Fitting a helical minibinder to a NETI motif-containing protein

A phenylalanine sits on one of our target's strands, with a proline close by and a loop beyond that offers another proline, a valine and a tryptophan. Charged side chains border this oily patch. The target is a NETI motif-containing protein from Bacillota, possibly just one domain of it, and we approach it with a 94-residue minibinder. Every structure and binding effect we discuss is computed, and none has been measured.

Here is the target: MKKKQRFEVKDDETIDECLQRMQQLGYQPIKRMEKPVFTEVKGKDPVWKKQQIMFEGILIESQQEKS

And here is the starting binder: NEDDEEIYRRTMRELDYIVREYRDDPWKILSAMIRLLQRVLRNPGASKRTLRRIIKRFRKVLRRLRRENDDEILNEAIEESERFLRRLLRRLAQ

Predicted complex (target, then binder):
Amino acid sequence: MKKKQRFEVKDDETIDECLQRMQQLGYQPIKRMEKPVFTEVKGKDPVWKKQQIMFEGILIESQQEKS
Amino acid sequence: NEDDEEIYRRTMRELDYIVREYRDDPWKILSAMIRLLQRVLRNPGASKRTLRRIIKRFRKVLRRLRRENDDEILNEAIEESERFLRRLLRRLAQ
């Protein structure tokens, strides 16, 4: 598994659910980011849609082998 | 009522603050810039000319941000933002 990885908050999950998903994979959040998202409809100008929340996580070795 | 030049000057002060305050966080610079732009676009007091001036300054900041960073995901988001700004600028030039 990569030492650092980025996780986007999915459309069907909360921030807390995303953080729990990260923890279950052994990652601790170290940074919150926002990515602007624009529409990409062919033949139309892009329009701002939302700011997508993302987290950067760092792998915590003690979590890798729990089951 | 905030007049047109006051909108420009205030927006430039906020942009300058964003770039300086978050100089070590290019993701925060990008996200804060786009949020600022959305607020300005919703202001009925901003003329097309003032919006074009603002967008041109935003594009300069984005070009600098892209040159200074190696983060591929960040640079893709910057490129998408540049396309948005370019198309908006073209519409406002009518």
């Amino acid at each position: 598994m990569k030492k650092k990885q980025r996780f986007e908050v999915k459309d069907d999950e909360t921030i807390d659910e995303c953080l729990q998903r990260m923890q279950q994979l052994g990652y601790q959040p170290i940074k919150r980011m926002e990515k602007p998202v624009f529409t990409e409809v062919k033949g139309k100008d892009p329009v701002w849609k939302k700011q997508q929340i993302m987290f950067e996580g760092i792998l915590i070795e003690s979590q890798q082998e729990k089951s | 009522n905030e007049d047109d030049e006051e909108i420009y000057r205030r927006t430039m002060r906020e942009l300058d603050y964003i770039v300086r305050e978050y100089r070590d966080d290019p993701w925060k610079i990008l996200s804060a810039m786009i949020r600022l732009l959305q607020r300005v676009l919703r202001n009925p007091g901003a003329s097309k000319r003032t919006l074009r001036r603002i967008i041109k300054r935003f594009r300069k900041v984005l070009r600098r941000l892209r040159r200074e960073n190696d983060d591929e995901i960040l640079n893709e988001a910057i490129e998408e933002s540049e396309r948005f700004l370019r198309r908006l600028l073209r519409r406002l030039a009518q």

That phenylalanine is the target's F38. The binder's helix 2 lies against target residues M33 through P36, along with W48, Q51 and M54, while helix 4 covers F38 and the loop from D45 to V47. At each step we mutate the parent, meaning the best design so far, and compare the variant with it. Mutations are always in the binder.

We begin with W27N/E80M/F84W. In helix 2, W27 rests on the target's M33, K35 and M54. In helix 4, E80 sits near the target's like-charged E40, and F84 covers its F38, P46 and V47. If we introduce these mutations, what we see is much looser predicted binding. The variant has no reliable placement on the target. Asparagine gives up a broad nonpolar surface and tryptophan may crowd position 84, but we cannot separate the effects.

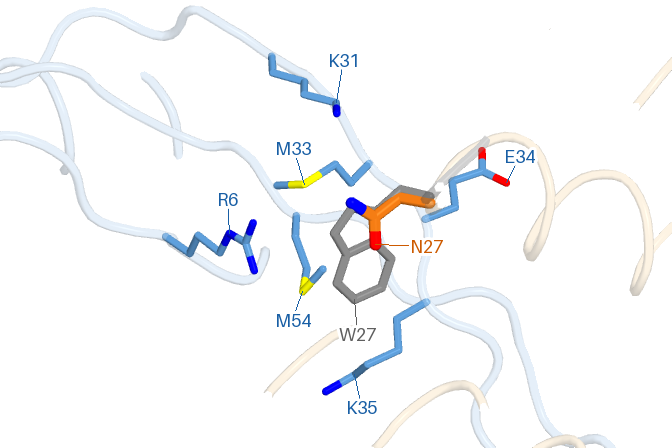
W27N, with the variant laid onto the parent's pose, shows the old side chain in gray, the new one in orange, and target residues including M33, K35 and M54 in blue. Throughout, dashed lines are the polar contacts of just the one model drawn; the text follows the consensus of the predictions, so the two can differ.

Next is I34L/R83M/F84Y. I34, in helix 2, touches the target's P36; R83, in helix 4, only grazes its E40 and P46; and F84 covers its oily patch. This variant is predicted to lose a great deal of affinity. Yet L34 now reaches the target's F38 and W48 too, and Y84 keeps the phenylalanine's partners. M83 finds no lasting contact, and the binder's R87 loses its salt bridge to D45. These contacts do little to explain so large a drop.

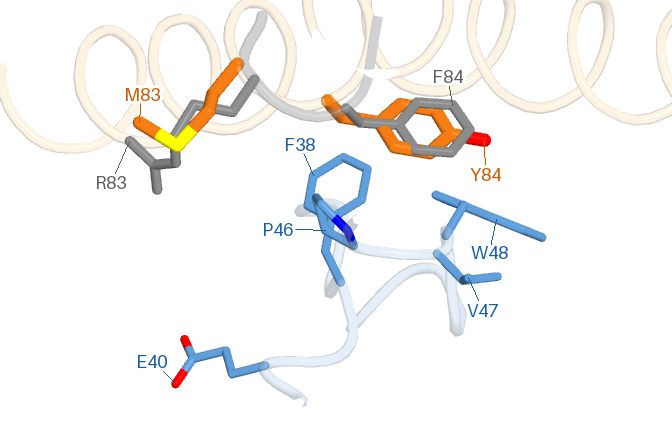
F84Y and R83M are shown with the target's F38, E40, P46 and V47.

Now take I34L alone, at that contact with the target's P36. It leaves the modelled hold looser than the parent's. Leucine still touches P36, but the binder's D25 loses its salt bridge to K31, and its R35 leaves Q51. Leucine branches farther from the backbone than isoleucine, which may shift how helix 2 sits.

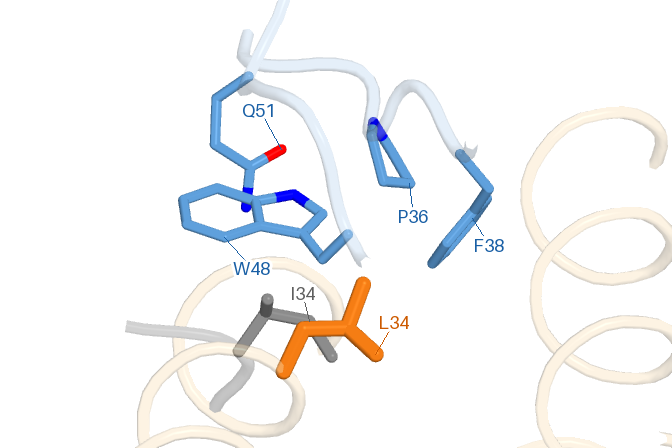
I34L is shown with the target's P36, F38, W48 and Q51.

We turn to L30M/E80M/S81D. L30, in helix 2, leans on the target's P36, E80 is near its E40, and S81, in helix 4, lies against its F38. This variant we drop, as it is predicted to bind far worse. No dependable complex emerges. Pressing a charged aspartate against a nonpolar ring could be costly, though either methionine may contribute.

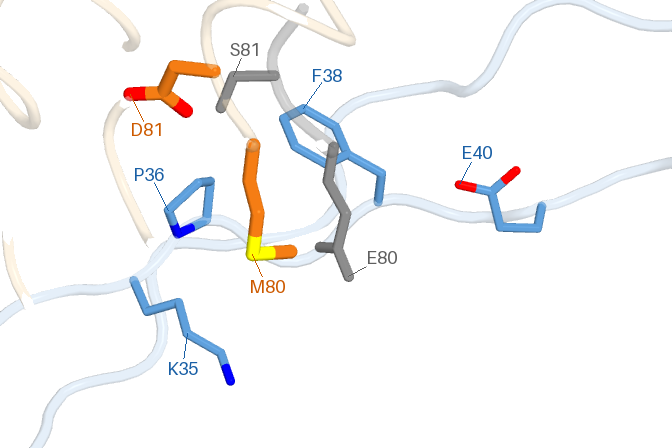
E80M and S81D are shown with the target's K35, P36, F38 and E40.

S81H changes only the serine lying against the target's F38. By prediction, it strongly disfavors complex formation. The variant never settles into a convincing pose, and I would infer that the space beside F38 is too narrow for a histidine ring.

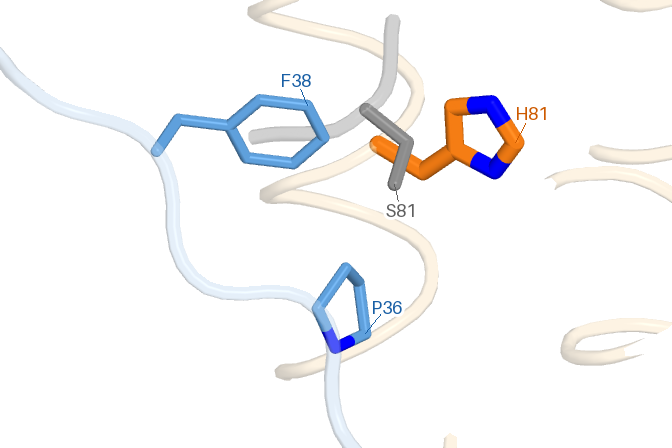
S81H is shown with the target's P36 and F38.

R35E/D71K/R91E reverses charges around the site. R35, in helix 2, pairs with the target's E34 and touches its Q51; D71, in a loop, pairs with its R6; and R91, in helix 4, pairs with its D45. If we make these mutations, we see far looser computed binding. Where the binder would sit is now uncertain. Each salt bridge becomes a potential repulsion, which may be too much in combination, although we cannot blame any single reversal.

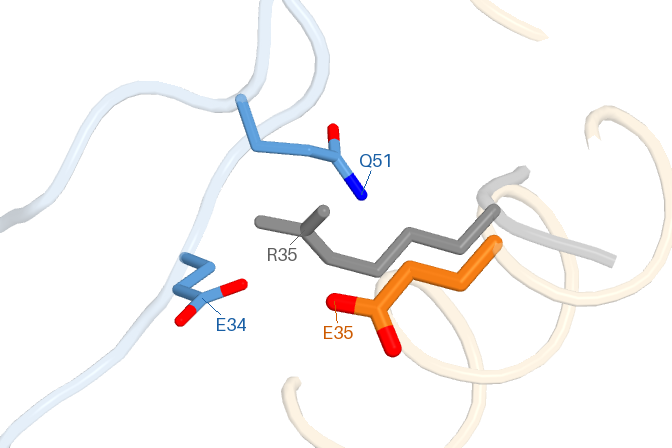
R35E is shown with the target's E34 and Q51.

Consider R35Q/Q38R/F84M. R35 meets the target's E34 and Q51, the binder's Q38 in helix 2 rests on W48, and F84 spans the target's F38, P46 and V47. The variant loses much of its predicted affinity. Q35 gives up the salt bridge and only brushes Q51, while R38 stays on W48. M84 misses V47, and the binder's S81 comes off F38. Losing the ring at 84 is one plausible cause.

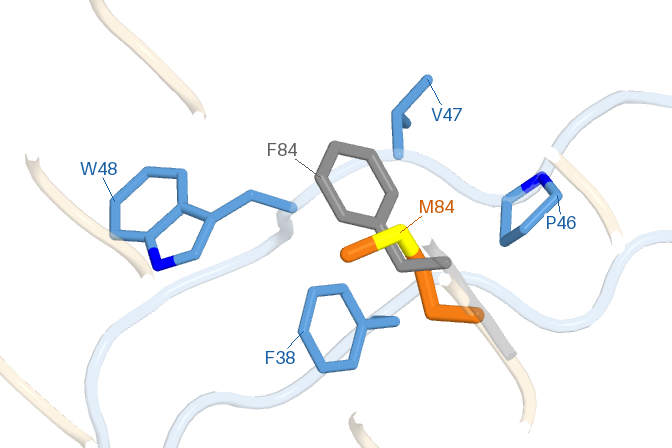
F84M is shown with the target's F38, P46, V47 and W48.

D71E lengthens the loop residue that pairs with the target's R6. Compared with the parent, it leaves the predicted hold looser. E71 pairs with the target's K31 instead, and the binder's D25 loses that same lysine. The longer acid seems to take its neighbor's partner while abandoning its own, so keeping the charge is not enough.

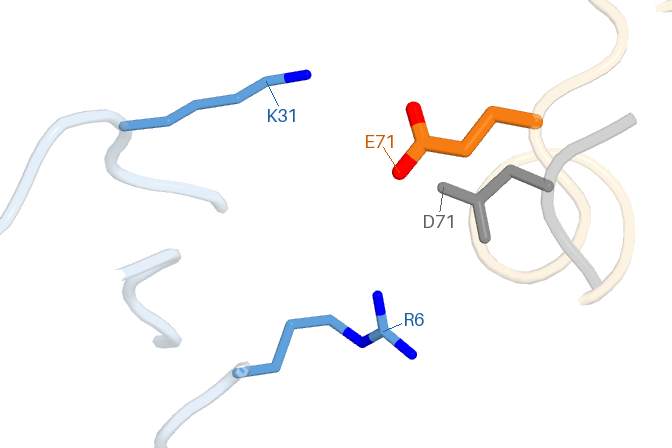
D71E is shown with the target's R6 and K31.

Now we try R35Q/E80D/R87Q. R35 pairs with the target's E34, E80 sits near its E40, and R87, in helix 4, pairs with its D45 and lies on P46. For this variant we predict no real gain or loss, and the parent stays. Both glutamines give up the salt bridges but still touch the target, Q35 at Q51 and Q87 at P46. D80 meets F38 while remaining near E40. Perhaps new polar contacts compensate, since the binder's S31 gains hydrogen bonds to E34 and Q51, and its R83 pairs with E40.

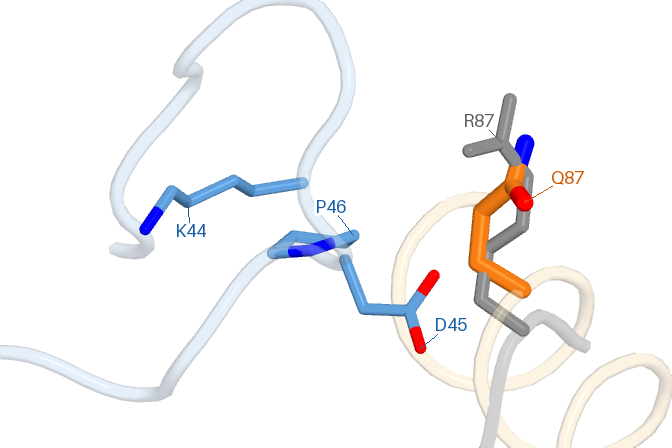
R87Q is shown with the target's K44, D45 and P46.

E80I replaces the acid near the target's E40 with a nonpolar side chain. The modelling suggests it disfavors complex formation. I80 does escape the like charge and settle on F38. Elsewhere, though, the binder's L30 leaves P36, D25 loses K31, and S31 loses its backbone hydrogen bond to Q51. The local improvement may come at the cost of how the whole binder sits, despite some new contacts.

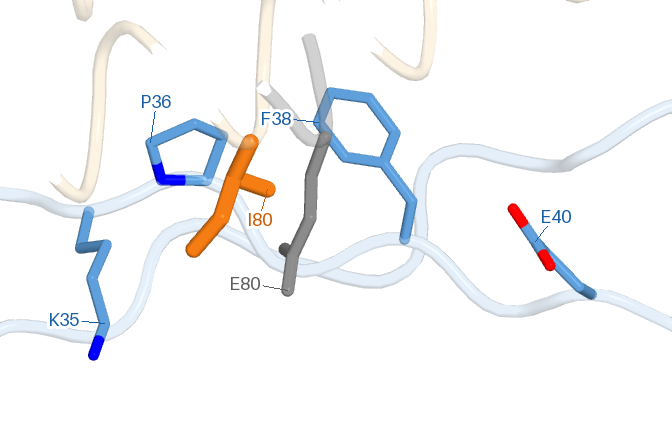
E80I is shown with the target's K35, P36, F38 and E40.

With I73M we move to a helix 4 residue that only skims the target's R6. If we introduce it, what we see is tighter predicted binding, so this becomes the parent. M73 lies against both R6 and M54 of the target, with no other contact changes. Methionine's long, flexible chain probably reaches surface that isoleucine cannot, including the nonpolar stem of the arginine.

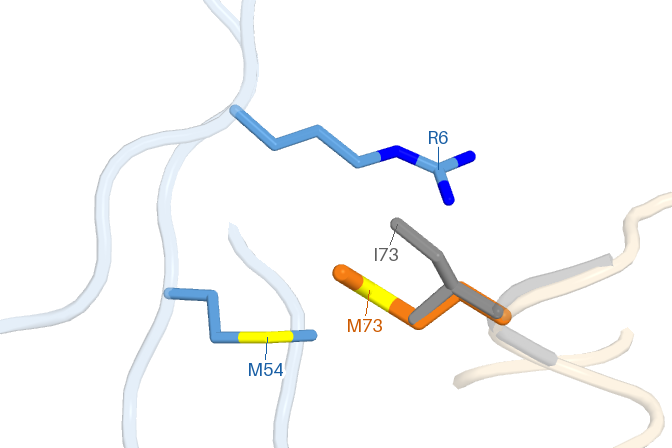
I73M is shown with the target's R6 and M54.

On that parent we make S31R/I34V/F84V. S31, in helix 2, touches the target's E34 and has a backbone hydrogen bond to Q51, I34 rests on P36, and F84 covers the oily patch. The variant is expected to lose affinity heavily. R31 forms a salt bridge with E34, but the binder's R35 loses its own. V34 keeps P36 and adds W48. V84 falls short of V47, and S81 again leaves F38. Valine may be too small at 84, though it is not isolated here.

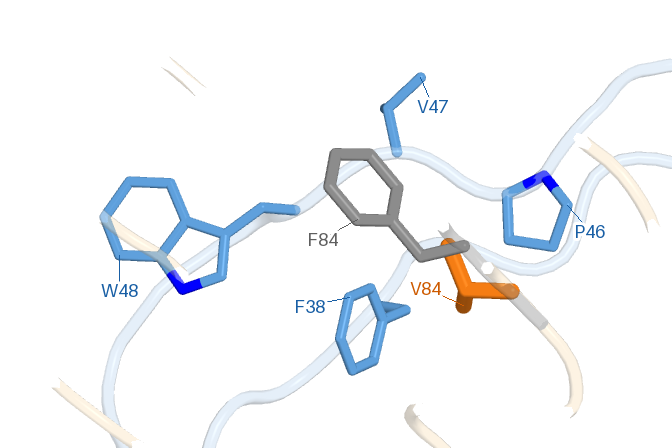
F84V is shown with the target's F38, P46, V47 and W48.

Then comes Q38D/S81F/R91W. These binder residues touch the target's W48, F38 and D45, respectively, R91 through a salt bridge. The mutations leave the computed hold much looser than the parent's. D38 and F81 keep their partners, and W91 spreads over the target's K44, D45 and P46 without the charge pairing. The binder also loses its links from D25 to K31 and from S31 to Q51. Bulk at 81 could be displacing it, but the other mutations may matter too.

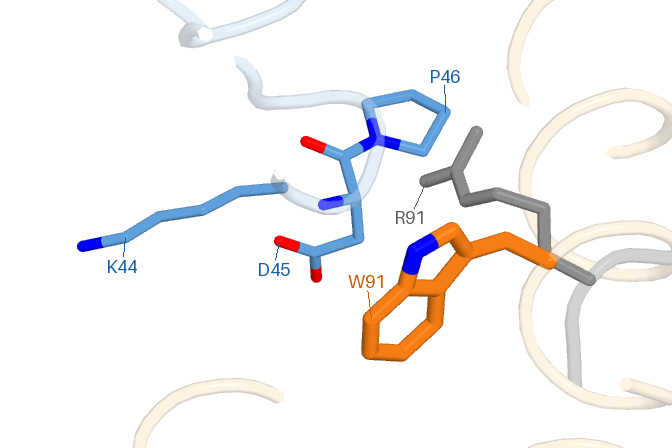
R91W is shown with the target's K44, D45 and P46, with the old binder laid onto the new pose.

Q38M changes only the binder's glutamine on the target's W48. The verdict is no gain and no loss in predicted binding, so we keep the parent. Methionine rests on the same tryptophan, and nothing else changes. Apparently either side chain can cover that ring about equally well.

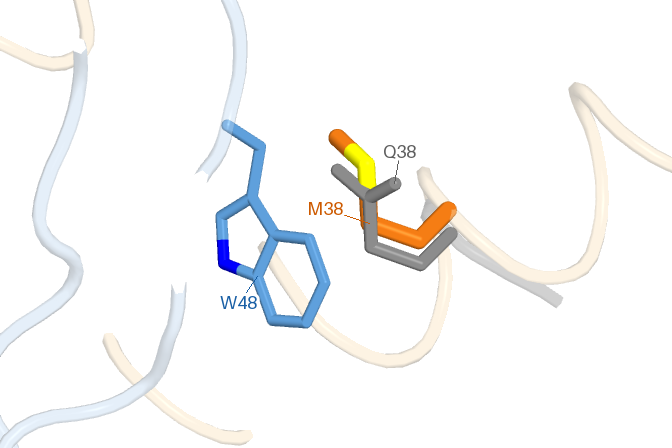
Q38M is shown with the target's W48.

Next we have L30V/F84Y/R90I. L30 touches the target's P36, F84 its F38, P46 and V47, and R90, in helix 4, is just within reach of its D45. Together these likely leave complex formation about unaffected, and we do not carry them forward. V30 and Y84 keep the old contacts, I90 makes no consistent one, and the binder's I34 gains F38 and W48. So tyrosine can be accommodated at 84, at least in this company, presumably because it preserves the ring.

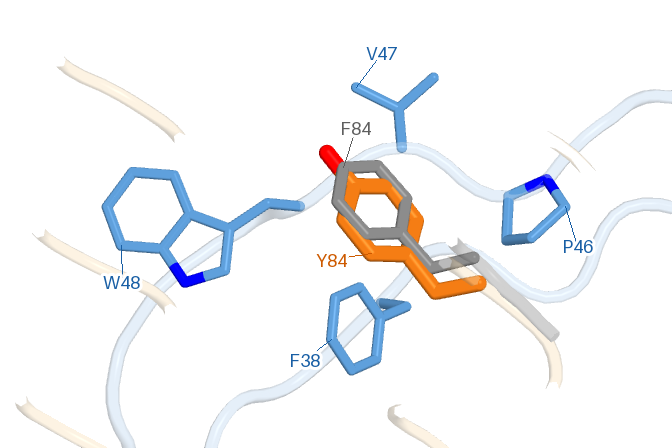
F84Y is shown with the target's F38, P46, V47 and W48.

S81M takes us back to the serine against the target's F38. If we introduce it, we see looser modelled binding. M81 touches F38, but the binder's I34 shifts from P36 to F38, and S31 trades its backbone hydrogen bond to Q51 for a different one. Even a flexible side chain seems to need more room than this spot offers.

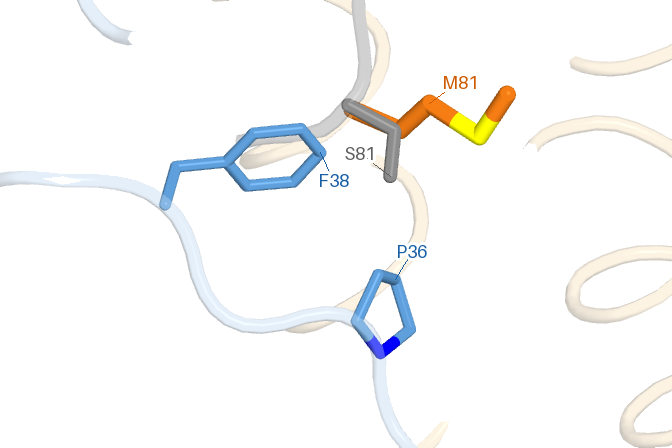
S81M is shown with the target's P36 and F38.

F84I changes only the ring over the target's F38, P46 and V47. This variant suffers a large loss of predicted affinity. I84 keeps F38 and P46 but misses V47, and the binder's S81 leaves F38, just as in the methionine and valine variants. Being nonpolar is evidently insufficient, and the reach and flat face of the ring probably matter.

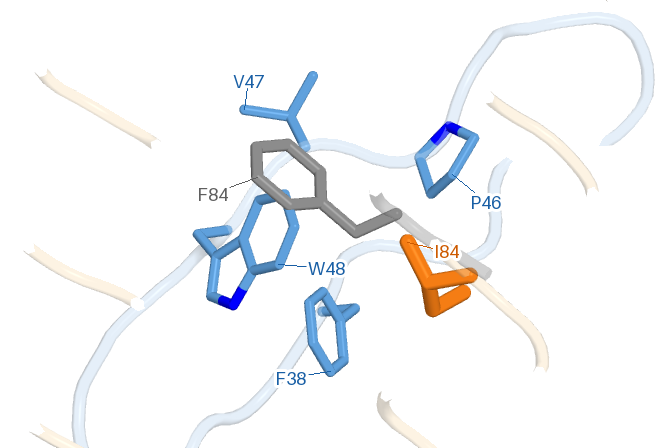
F84I is shown with the target's F38, P46, V47 and W48.

In D25E/L30Y/S81N, we change the loop aspartate paired with the target's K31, the leucine on its P36 and the serine on its F38. This leaves the predicted hold far looser than the parent's. No trustworthy pose remains. Every replacement is larger, so crowding is plausible and would fit the other results at 81, but we cannot apportion it.

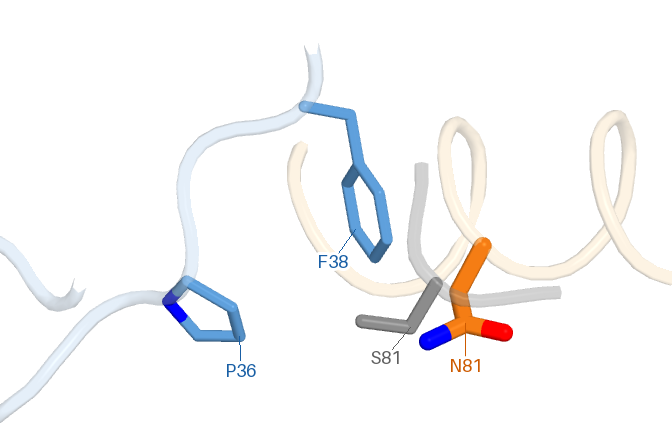
S81N is shown with the target's P36 and F38.

Now consider R35D/E80D/R83Y. R35 pairs with the target's E34 and touches Q51. In this parent, E80 makes only glancing contact with the target's P36 and F38, as R83 does with P46. This variant is a keeper, predicted to bind better. D35 hydrogen bonds to Q51, D80 meets F38, Y83 lies on P46, and the binder's I34 gains W48. These gains may outweigh having both aspartates near target acids, E34 and E40. A tyrosine ring suits a proline neighbor, but no mutation here earns the credit alone.

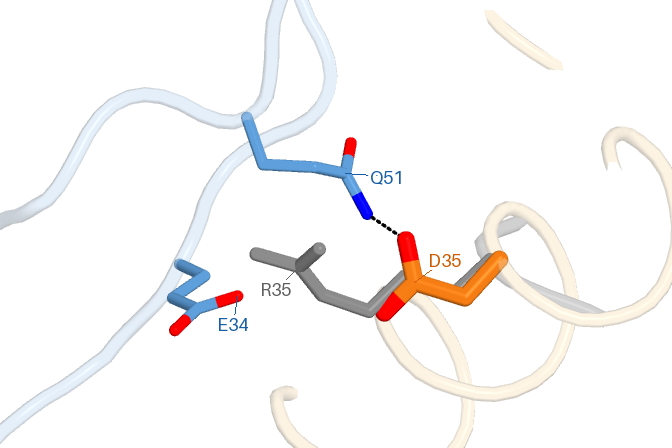
R35D is shown with the target's E34 and Q51.

Our best design is therefore R35D/I73M/E80D/R83Y, with a confidently modelled interface and far better predicted binding than the start.

Its sequence is: NEDDEEIYRRTMRELDYIVREYRDDPWKILSAMIDLLQRVLRNPGASKRTLRRIIKRFRKVLRRLRRENDDEMLNEAIEDSEYFLRRLLRRLAQ

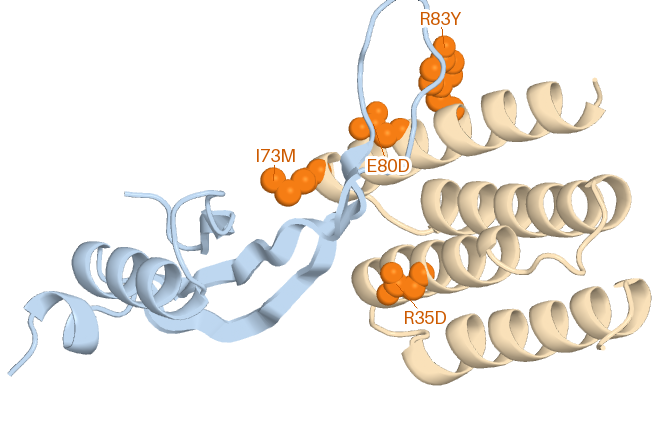
The whole final complex is shown with the target in pale blue, the binder in pale orange, and the side chains that differ from the start as orange spheres.

So what does this target want? The predictions favor close nonpolar coverage of its F38, P46 and V47 by a ring at binder position 84, phenylalanine or possibly tyrosine, beside a small serine at 81. They favor isoleucine over leucine at 34, against the target's P36, and methionine at 73 to reach its R6 and M54. The best design also keeps the binder's W27 on M33, K35 and M54, L30 on P36, and S31 bonded to Q51, though none is tested alone. Over the target's W48, glutamine and methionine serve about equally.

Around the edges, the predictions favor aspartate over glutamate at 71, facing the target's R6. The binder's D25 stays paired with K31, and its R87 and R91 with D45. Not every salt bridge is essential, since D35, D80 and Y83 are favored as a set despite giving one up. What the predictions advise against is enlarging position 81, putting an aliphatic side chain at 84, using isoleucine to remove the charge at 80, or reversing the charges at 35, 71 and 91 all at once.